# Reading a nanobody's interface with RidA

The starting design is a 116-residue nanobody modelled against loops and nearby helices of the bacterial enamine deaminase RidA, with CDR3 at the centre of the interface and CDR1 and CDR2 alongside.

Target sequence: MIKRIVIPPYDQYDLSTFVITNDLVHIGHFGGYGTKEGTLLTTIEEQMEQTLKYLEESLKEIDMSLQNIVKLTVILKNIEDFHGMHSIWEKNFDKDQYPVRTVITSDFVSDKCLVQVEGTACYK

Starting nanobody: QLQLVESGGGLVQAGGSMRLSCAASGTSDFDLMGWHRQAPGKQRELVAKIFGGDPGYDDSVKGRFTISRDNTKNTVYLQMNSLKVEDTAVYYCAAGYGDVRGFAYWGQGTQVTVSS

Backbone model:
């Protein structure tokens, strides 16, 4: 069984927000360099926090939270941002509930983006 | 307060040309801007977008419409050539940040009417 979930604004792209296969949820990429109020976020800490906030809001629409995440790939524009990213990671996941994590570097379509995440979540 | 202000709409004969402009107010530095349109009784549809400097077009307007952007003025333009009666619609400017938020901010719309 494959269920495709499109949460705005993903309906403006040729992408799903989530794809659910049985109990496993495939998480499309999330970034967060802008706020709902239109402010550009320019630091890794701000963007990582906003990215996780958008992901959490989207997960709530499918009855999940950050605690359901099993794996995240964290994609950084600059490796020098690792420690700033990690400081936000520690604040958002409980000590005994950390997801599997891989960190890689890449360029992004937007030069404003410092971080994206993608990964997998699971229903209990 | 963030506002998107369209200008340039109106009445034009089929085969003619028209240029729409849209300026974003405030200090926003959007990386996604574009144009959608809505004909009476139809759903709003994407016409053209520009994201990270790359334009994209709906097939119905490709080759006839050109989107461009002046980043120094936070302004997007739509040059519409070879206009057809079926291009008649309200045209909406839209903007946002391209990843998760997408087109989150919308103008009030400007009417474009193409007469035969």
């Amino acid at each position: 069984m494959i269920k495709r979930i499109v949460i705005p604004p993903y309906d403006q792209y040729d992408l799903s927000t989530f794809v659910i296969t049985n109990d496993l949820v495939h998480i499309g990429h999330f970034g967060g360099y802008g706020t709902k109020e239109g402010t550009l976020l320019t630091t890794i800490e701000e963007q990582m926090e906003q990215t996780l906030k958008y992901l959490e809001e989207s997960l709530k629409e499918i009855d999940m939270s950050l605690q359901n995440i099993v794996k995240l790939t964290v994609i950084l524009k600059n490796i020098e941002d690792f420690h700033g990213m990690h400081s936000i990671w520690e604040k958002n996941f409980d000590k005994d509930q950390y997801p599997v994590r891989t960190v890689i570097t890449s360029d992004f379509v937007s030069d404003k983006c410092l971080v994206q995440v993608e990964g997998t979540a699971c229903y209990k | 307060q963030l506002q998107l202000v369209e200008s340039g709409g109106g009445l034009v004969q089929a085969g003619g040309s028209m240029r729409l402009s849209c300026a974003a107010s405030g200090t926003s530095d959007f990386d996604l801007m574009g144009w959608h349109r809505q004909a009476p009784g139809k759903q709003r549809e994407l016409v053209a977008k520009i994201f990270g400097g790359d334009p994209g077009y709906d097939d119905s307007v490709k080759g006839r419409f050109t989107i461009s952007r002046d980043n120094t003025k936070n302004t997007v333009y739509l040059q519409m050539n070879s206009l057809k009666v079926e291009d008649t619609a309200v045209y909406y400017c839209a903007a946002g940040y391209g990843d998760v938020r997408g087109f989150a901010y919308w103008g009030q719309g400007t009417q474009v009417t193409v007469s035969s």

Numbering is sequential along each chain and follows no antibody scheme. In CDR3, Y97 lies against the target loop running from Y33 to L40, while V100 and R101 meet target Y54. In CDR1, D29 forms a salt bridge with target K112, and D31 hydrogen-bonds to target Y33 and S110. From CDR2, F51 rests on target V109 and S110.

All structures and outcomes here are computed from predicted interfaces, not measured. Each mutant is made from, and compared with, the running best, initially the starting design.

## 1. Y97F

What happens when Y97F takes the hydroxyl off this CDR3 ring? The edit is predicted to be harmless, though it brings no gain and is not kept. Phenylalanine still lies against target Y33, G34 and G38, giving up the contact with L40 and the hydrogen bond to the G38 backbone. The hydroxyl appears dispensable in this setting.

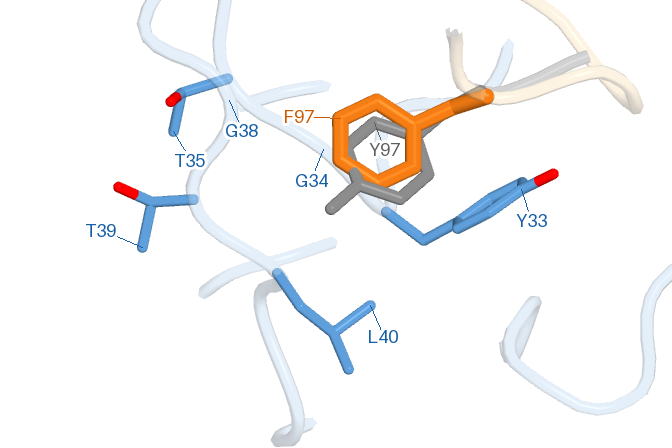
Y97F, with the old side chain in gray, the new one in orange, and target residues including Y33, G38 and L40 in blue. These views use one predicted model apiece and draw its polar contacts as dashes; the discussion ignores those that don't recur across predictions.

## 2. D31P/R101Y

How does D31P/R101Y, which removes a charge from both CDR1 and CDR3, fare? It underperforms in silico. Before the edits, D31 hydrogen-bonds to target Y33 and S110, and R101 leans on target Y54. The mutant cannot be placed reliably on the target, and neither edit can be blamed alone.

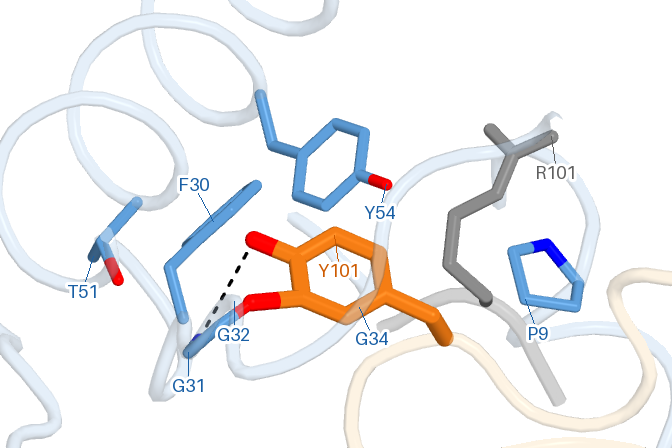
R101Y beside target P9, F30, G31 and Y54.

## 3. D29Y/G98S

What comes of the larger side chains in D29Y/G98S? The result is a predicted loss. Tyrosine cannot reproduce the salt bridge from D29 to target K112, and serine adds bulk where the G98 backbone hydrogen-bonds to target Y13 and Y33. Either could matter, but there is no dependable model of the new contacts.

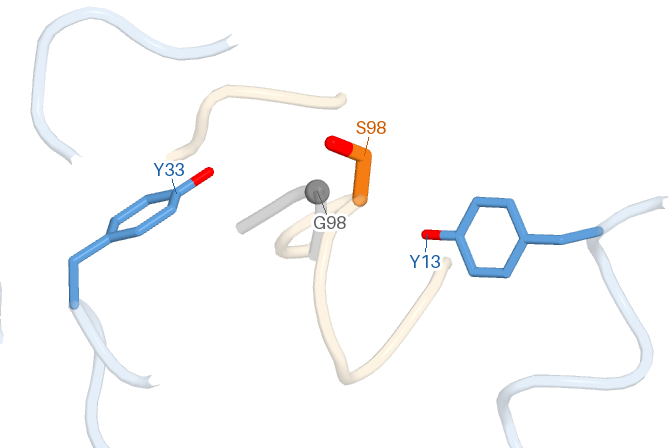
G98S beside target Y13 and Y33.

## 4. D31Q

Can an amide stand in for an acid, as in D31Q? The edit is predicted to be harmful. Aspartate sits against target Y33 and K112 while hydrogen-bonding to Y33 and S110; with glutamine, the nanobody's placement is uncertain. Polarity alone seems insufficient, so the short reach or negative charge of aspartate may be what counts.

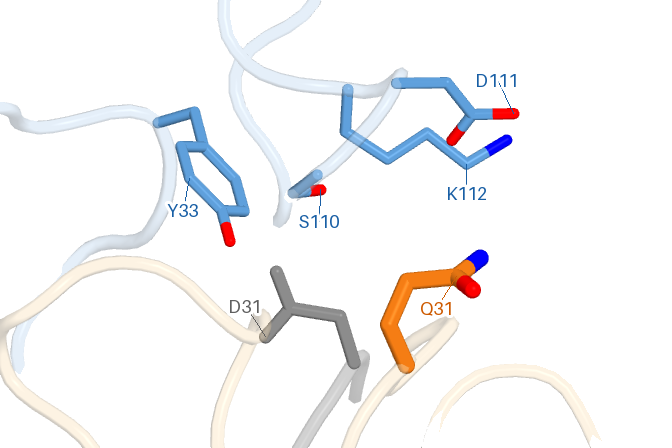
D31Q among target Y33, S110, D111 and K112.

## 5. Y97T

What if Y97T keeps a hydroxyl but drops the ring? This mutant underperforms the running best in silico. Tyrosine spans target Y33, G34, G38 and L40, whereas the threonine version yields no trustworthy arrangement. Since phenylalanine is tolerated, the missing ring is the likely cause.

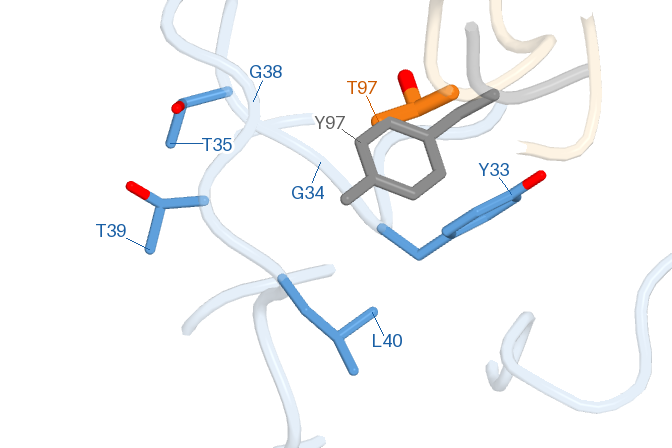
Y97T against target Y33, G34, G38 and L40.

## 6. R101M

Does it matter when R101M swaps a positive side chain for a neutral one? The prediction is essentially unchanged, and the starting design remains the running best. Arginine rests on target Y54, while methionine lies along target G34, T35 and K36. The position evidently can do without its charge.

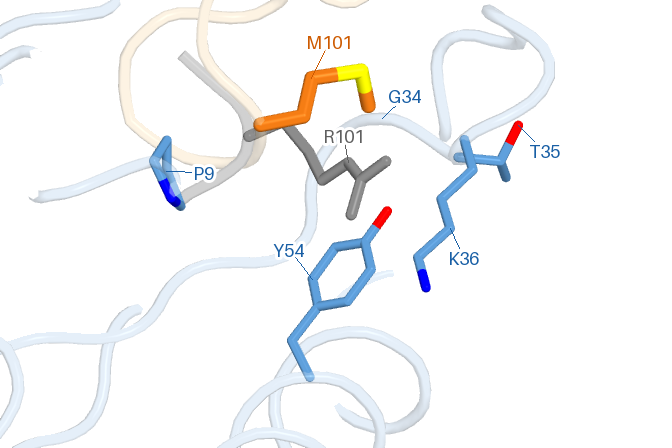
R101M near target G34, T35, K36 and Y54.

## 7. D99E

What does D99E do by lengthening an acid by one carbon? It gives a predicted gain and becomes the running best. Like aspartate, glutamate touches target Y33 and hydrogen-bonds to Q116. It also packs against target F108 and V109, hydrogen-bonds to the backbones of V109 and S110, and bonds to Y33 through its own backbone. The longer reach plausibly outweighs a lost contact between binder F51 and target S110.

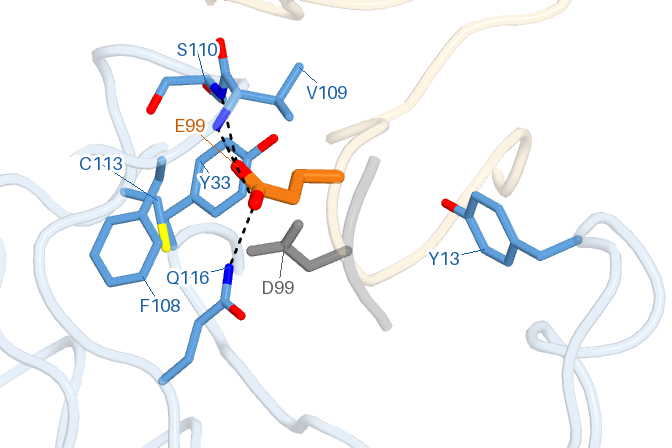
D99E among target Y33, F108, V109, S110 and Q116.

## 8. T27S/Y97R

With E99 in place, how does T27S/Y97R compare? It brings a large predicted loss. T27 only grazes target T39, but Y97 now covers target Y33, G34, G38, T39 and L40, hydrogen-bonding to the G38 and L40 backbones. That makes Y97R the likelier cause, although the edits are not separated and the mutant's placement is unresolved.

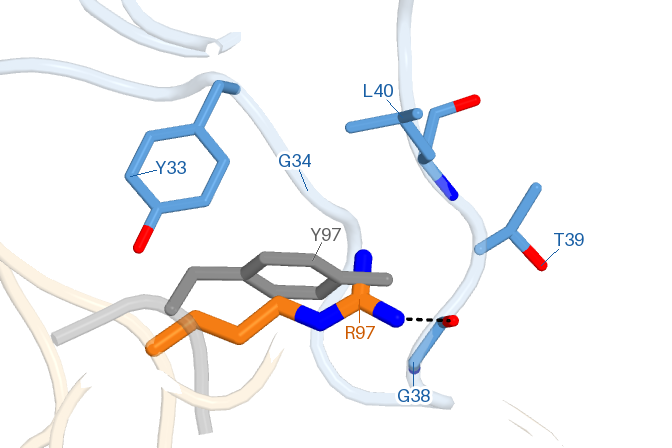
Y97R beside target Y33, G38, T39 and L40.

## 9. Y97T/G102Y

Can the tyrosine move along CDR3, as in Y97T/G102Y? The pair is predicted to be very harmful. It removes the ring lying on the target's Y33 to L40 loop and adds one where the G102 backbone hydrogen-bonds to target Y13. Lost packing and new crowding are both plausible, but no reliable complex emerges to distinguish them.

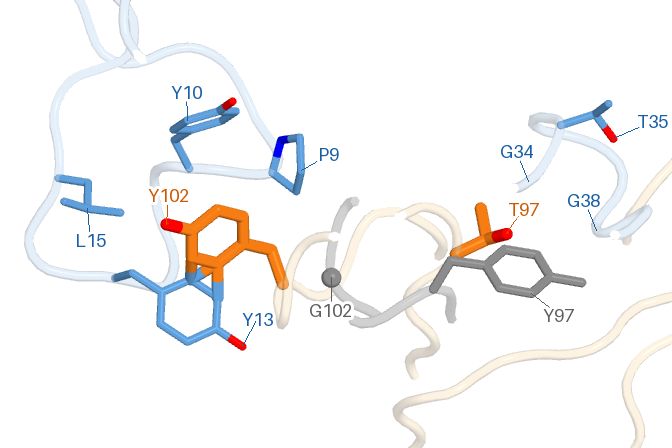
Y97T/G102Y with target Y10, Y13, G34 and G38.

## 10. Y97L

How does Y97L, hydrophobic but not aromatic, perform? It underperforms in silico. Of tyrosine's partners, leucine retains only target Y33 and G38, and the nanobody shifts. Binder E99 loses its contact with target F108 and its bond to the V109 backbone. New hydrogen bonds, from binder K49 to the target Q12 backbone and from E99 to target H29, apparently do not compensate.

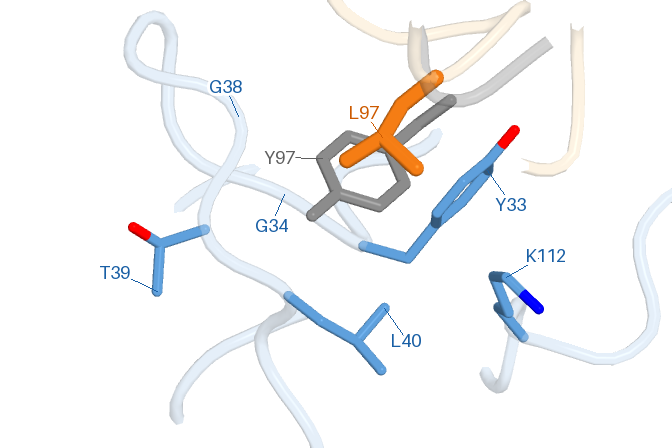
Y97L near target Y33, G38, L40 and K112.

## 11. R101P

What follows when R101P puts a proline into CDR3? The mutant outperforms the running best in silico and replaces it. Arginine touches target P9 and Y54; proline keeps Y54 and fits against G34, T35 and K36. The nanobody shifts, bringing framework L46 onto target Q12 and the D29 backbone into a hydrogen bond with target K112, although Y97 loses its bonds to the target backbone. Methionine reaches the same target loop without a gain, so proline's rigidity may contribute.

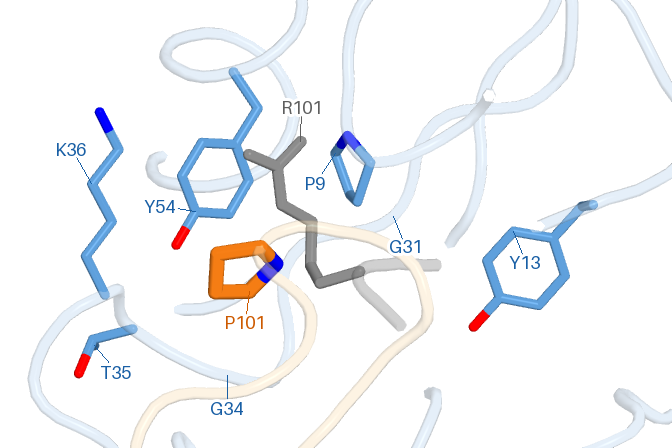
R101P among target P9, G34, T35, K36 and Y54.

## 12. D31Y

How does an aromatic ring suit CDR1 in D31Y? The predicted loss is large. Aspartate is tucked against target Y33, S110 and K112, still hydrogen-bonding to Y33 and S110, and the mutant has no convincing placement. Tyrosine is probably too bulky for a site where glutamine already fares poorly.

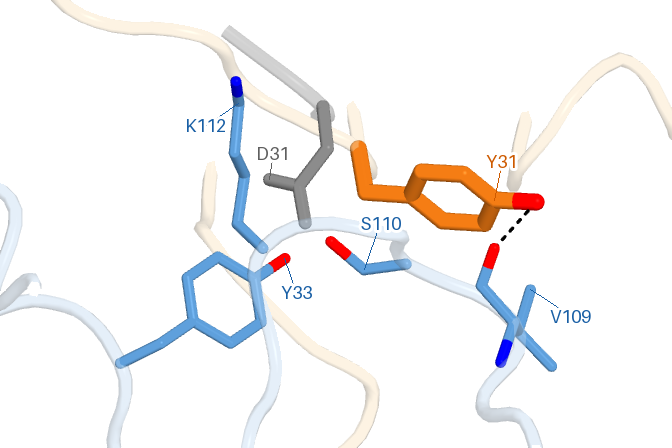
D31Y beside target Y33, V109, S110 and K112.

## 13. L32M

What about L32M, an exchange of similarly sized hydrophobic residues? It is predicted to be very harmful. Both side chains merely brush target Y13. Elsewhere, binder D31 trades packing on target S110 and K112 for a salt bridge to K112, binder L46 leaves target Q12, and binder Y97 regains its contact with target G34 and its bond to G38. These mixed changes do not explain so large a loss.

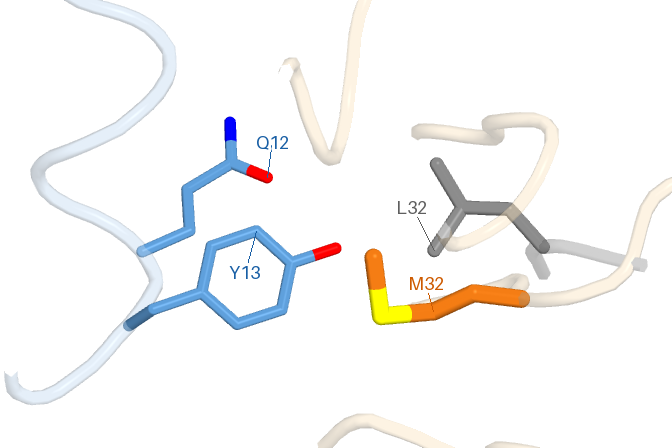
L32M near target Q12 and Y13.

## 14. G52V/V100M

What does G52V/V100M do by adding hydrophobic bulk to CDR2 and CDR3? The pair is predicted to be helpful, and both edits are carried forward. Glycine hardly reaches target V109, whereas valine packs against V109 and S110, while binder D31 loses its packing on S110. Methionine keeps the same target partners as V100: P9, Y10 and Y54. The added CDR2 packing may help, but neither edit is tested alone.

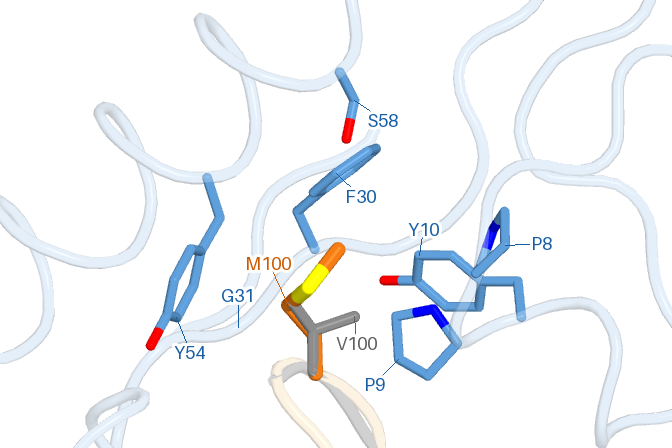
V100M among target P9, Y10, F30 and Y54.

## 15. F51I

Can a branched side chain replace the CDR2 ring in F51I? This gives a predicted loss. Phenylalanine rests on target V109, while isoleucine leaves it and only skims target Y13. Binder Y105 also loses its hydrogen bond to the target G38 backbone. Other CDR3 residues gain contacts, seemingly too little to make up the difference.

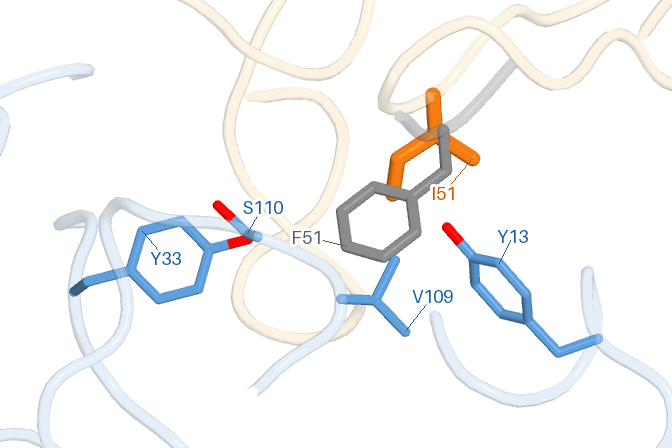
F51I beside target Y13, Y33, V109 and S110.

## 16. Y97R

How does Y97R behave as a single edit? It underperforms by a wide margin in silico. Tyrosine here packs against target Y33, G38, T39, L40 and K112. Arginine keeps G38 and L40, adds G34 and forms hydrogen bonds, but loses the packing on Y33, T39 and K112. A flexible, positive chain seems a poor substitute for a ring next to a target lysine.

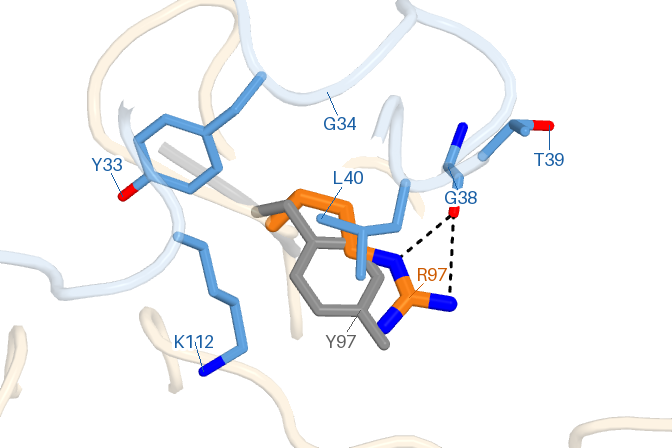
Y97R among target Y33, G34, G38, L40 and K112.

## 17. Y97T

What does Y97T do in the present running best? It causes a large predicted loss. Threonine packs only against target G38, with a hydrogen bond from its backbone to target Y33. As with arginine, binder D29 loses its backbone bond to target K112 and binder P101 leaves target G34, suggesting that the ring also helps seat other parts of the interface.

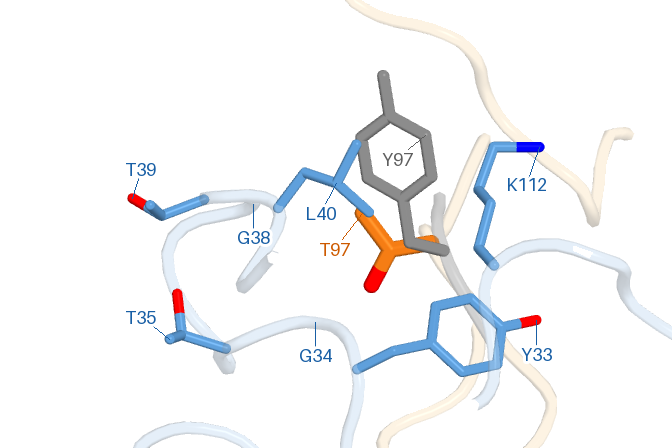
Y97T near target Y33, G38, T39, L40 and K112.

## 18. F51L/G98H

What results when F51L/G98H removes a ring from CDR2 and adds one to CDR3? The combination is predicted to be very harmful. Leucine preserves the contact with target V109, and position 98 goes from grazing target Y33 to grazing H29. The nanobody shifts, losing the packing of K49 on target Q12 and of V52 on target S110. Histidine may not fit where glycine does, though the edits are not separated.

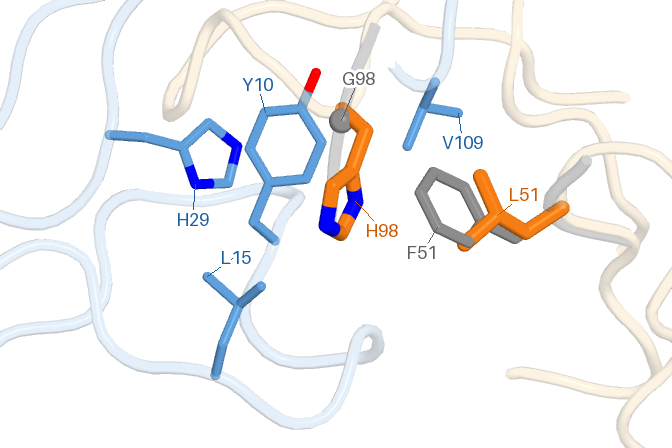
F51L/G98H, with the old binder laid onto the new pose, near target Y10, L15, H29 and V109.

## The overall best design

The best design carries G52V/D99E/V100M/R101P. It far outperforms the starting design in silico, and its interface is predicted with confidence.

Final nanobody: QLQLVESGGGLVQAGGSMRLSCAASGTSDFDLMGWHRQAPGKQRELVAKIFVGDPGYDDSVKGRFTISRDNTKNTVYLQMNSLKVEDTAVYYCAAGYGEMPGFAYWGQGTQVTVSS

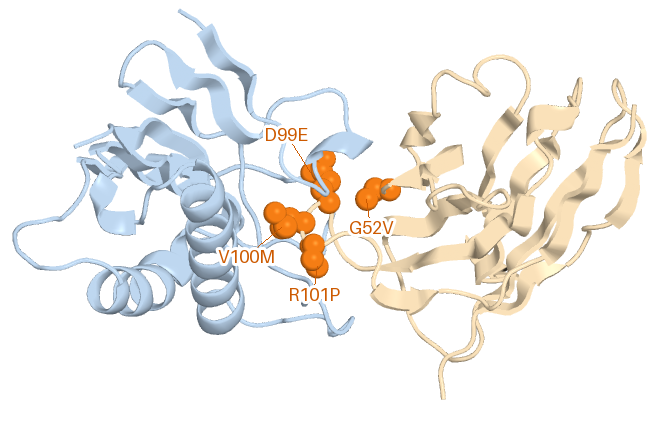
The whole final complex, with the target in pale blue, the binder in pale orange and the side chains that differ from the start as orange spheres.

## What this target wants from a binder

The predictions favor an aromatic ring at binder position 97, spread across target Y33 and G38 to L40. Tyrosine serves, and phenylalanine matches it in the starting design, while leucine, threonine and arginine all fall short.

They also favor acids of the appropriate length. Binder D29 pairs with target K112, and the short D31 hydrogen-bonds to target Y33 and S110. Position 99 does better with glutamate, although its partners vary with the pose: in the final model it lies against target Y13 and hydrogen-bonds to H29.

Nonpolar packing surrounds these contacts. Binder P101 fits against target G34 to K36 and Y54, and F51 covers target V109. Binder V52, on target V109 and S110, and M100, on target P9, Y10 and Y54, are supported only as a pair.

The predictions argue against losing the rings at binder positions 51 and 97, replacing D31 with a larger neutral residue, or exchanging L32 for methionine despite its minimal contact. More tentatively, since they change only alongside other edits, binder D29, G98 and G102 are best left as they are.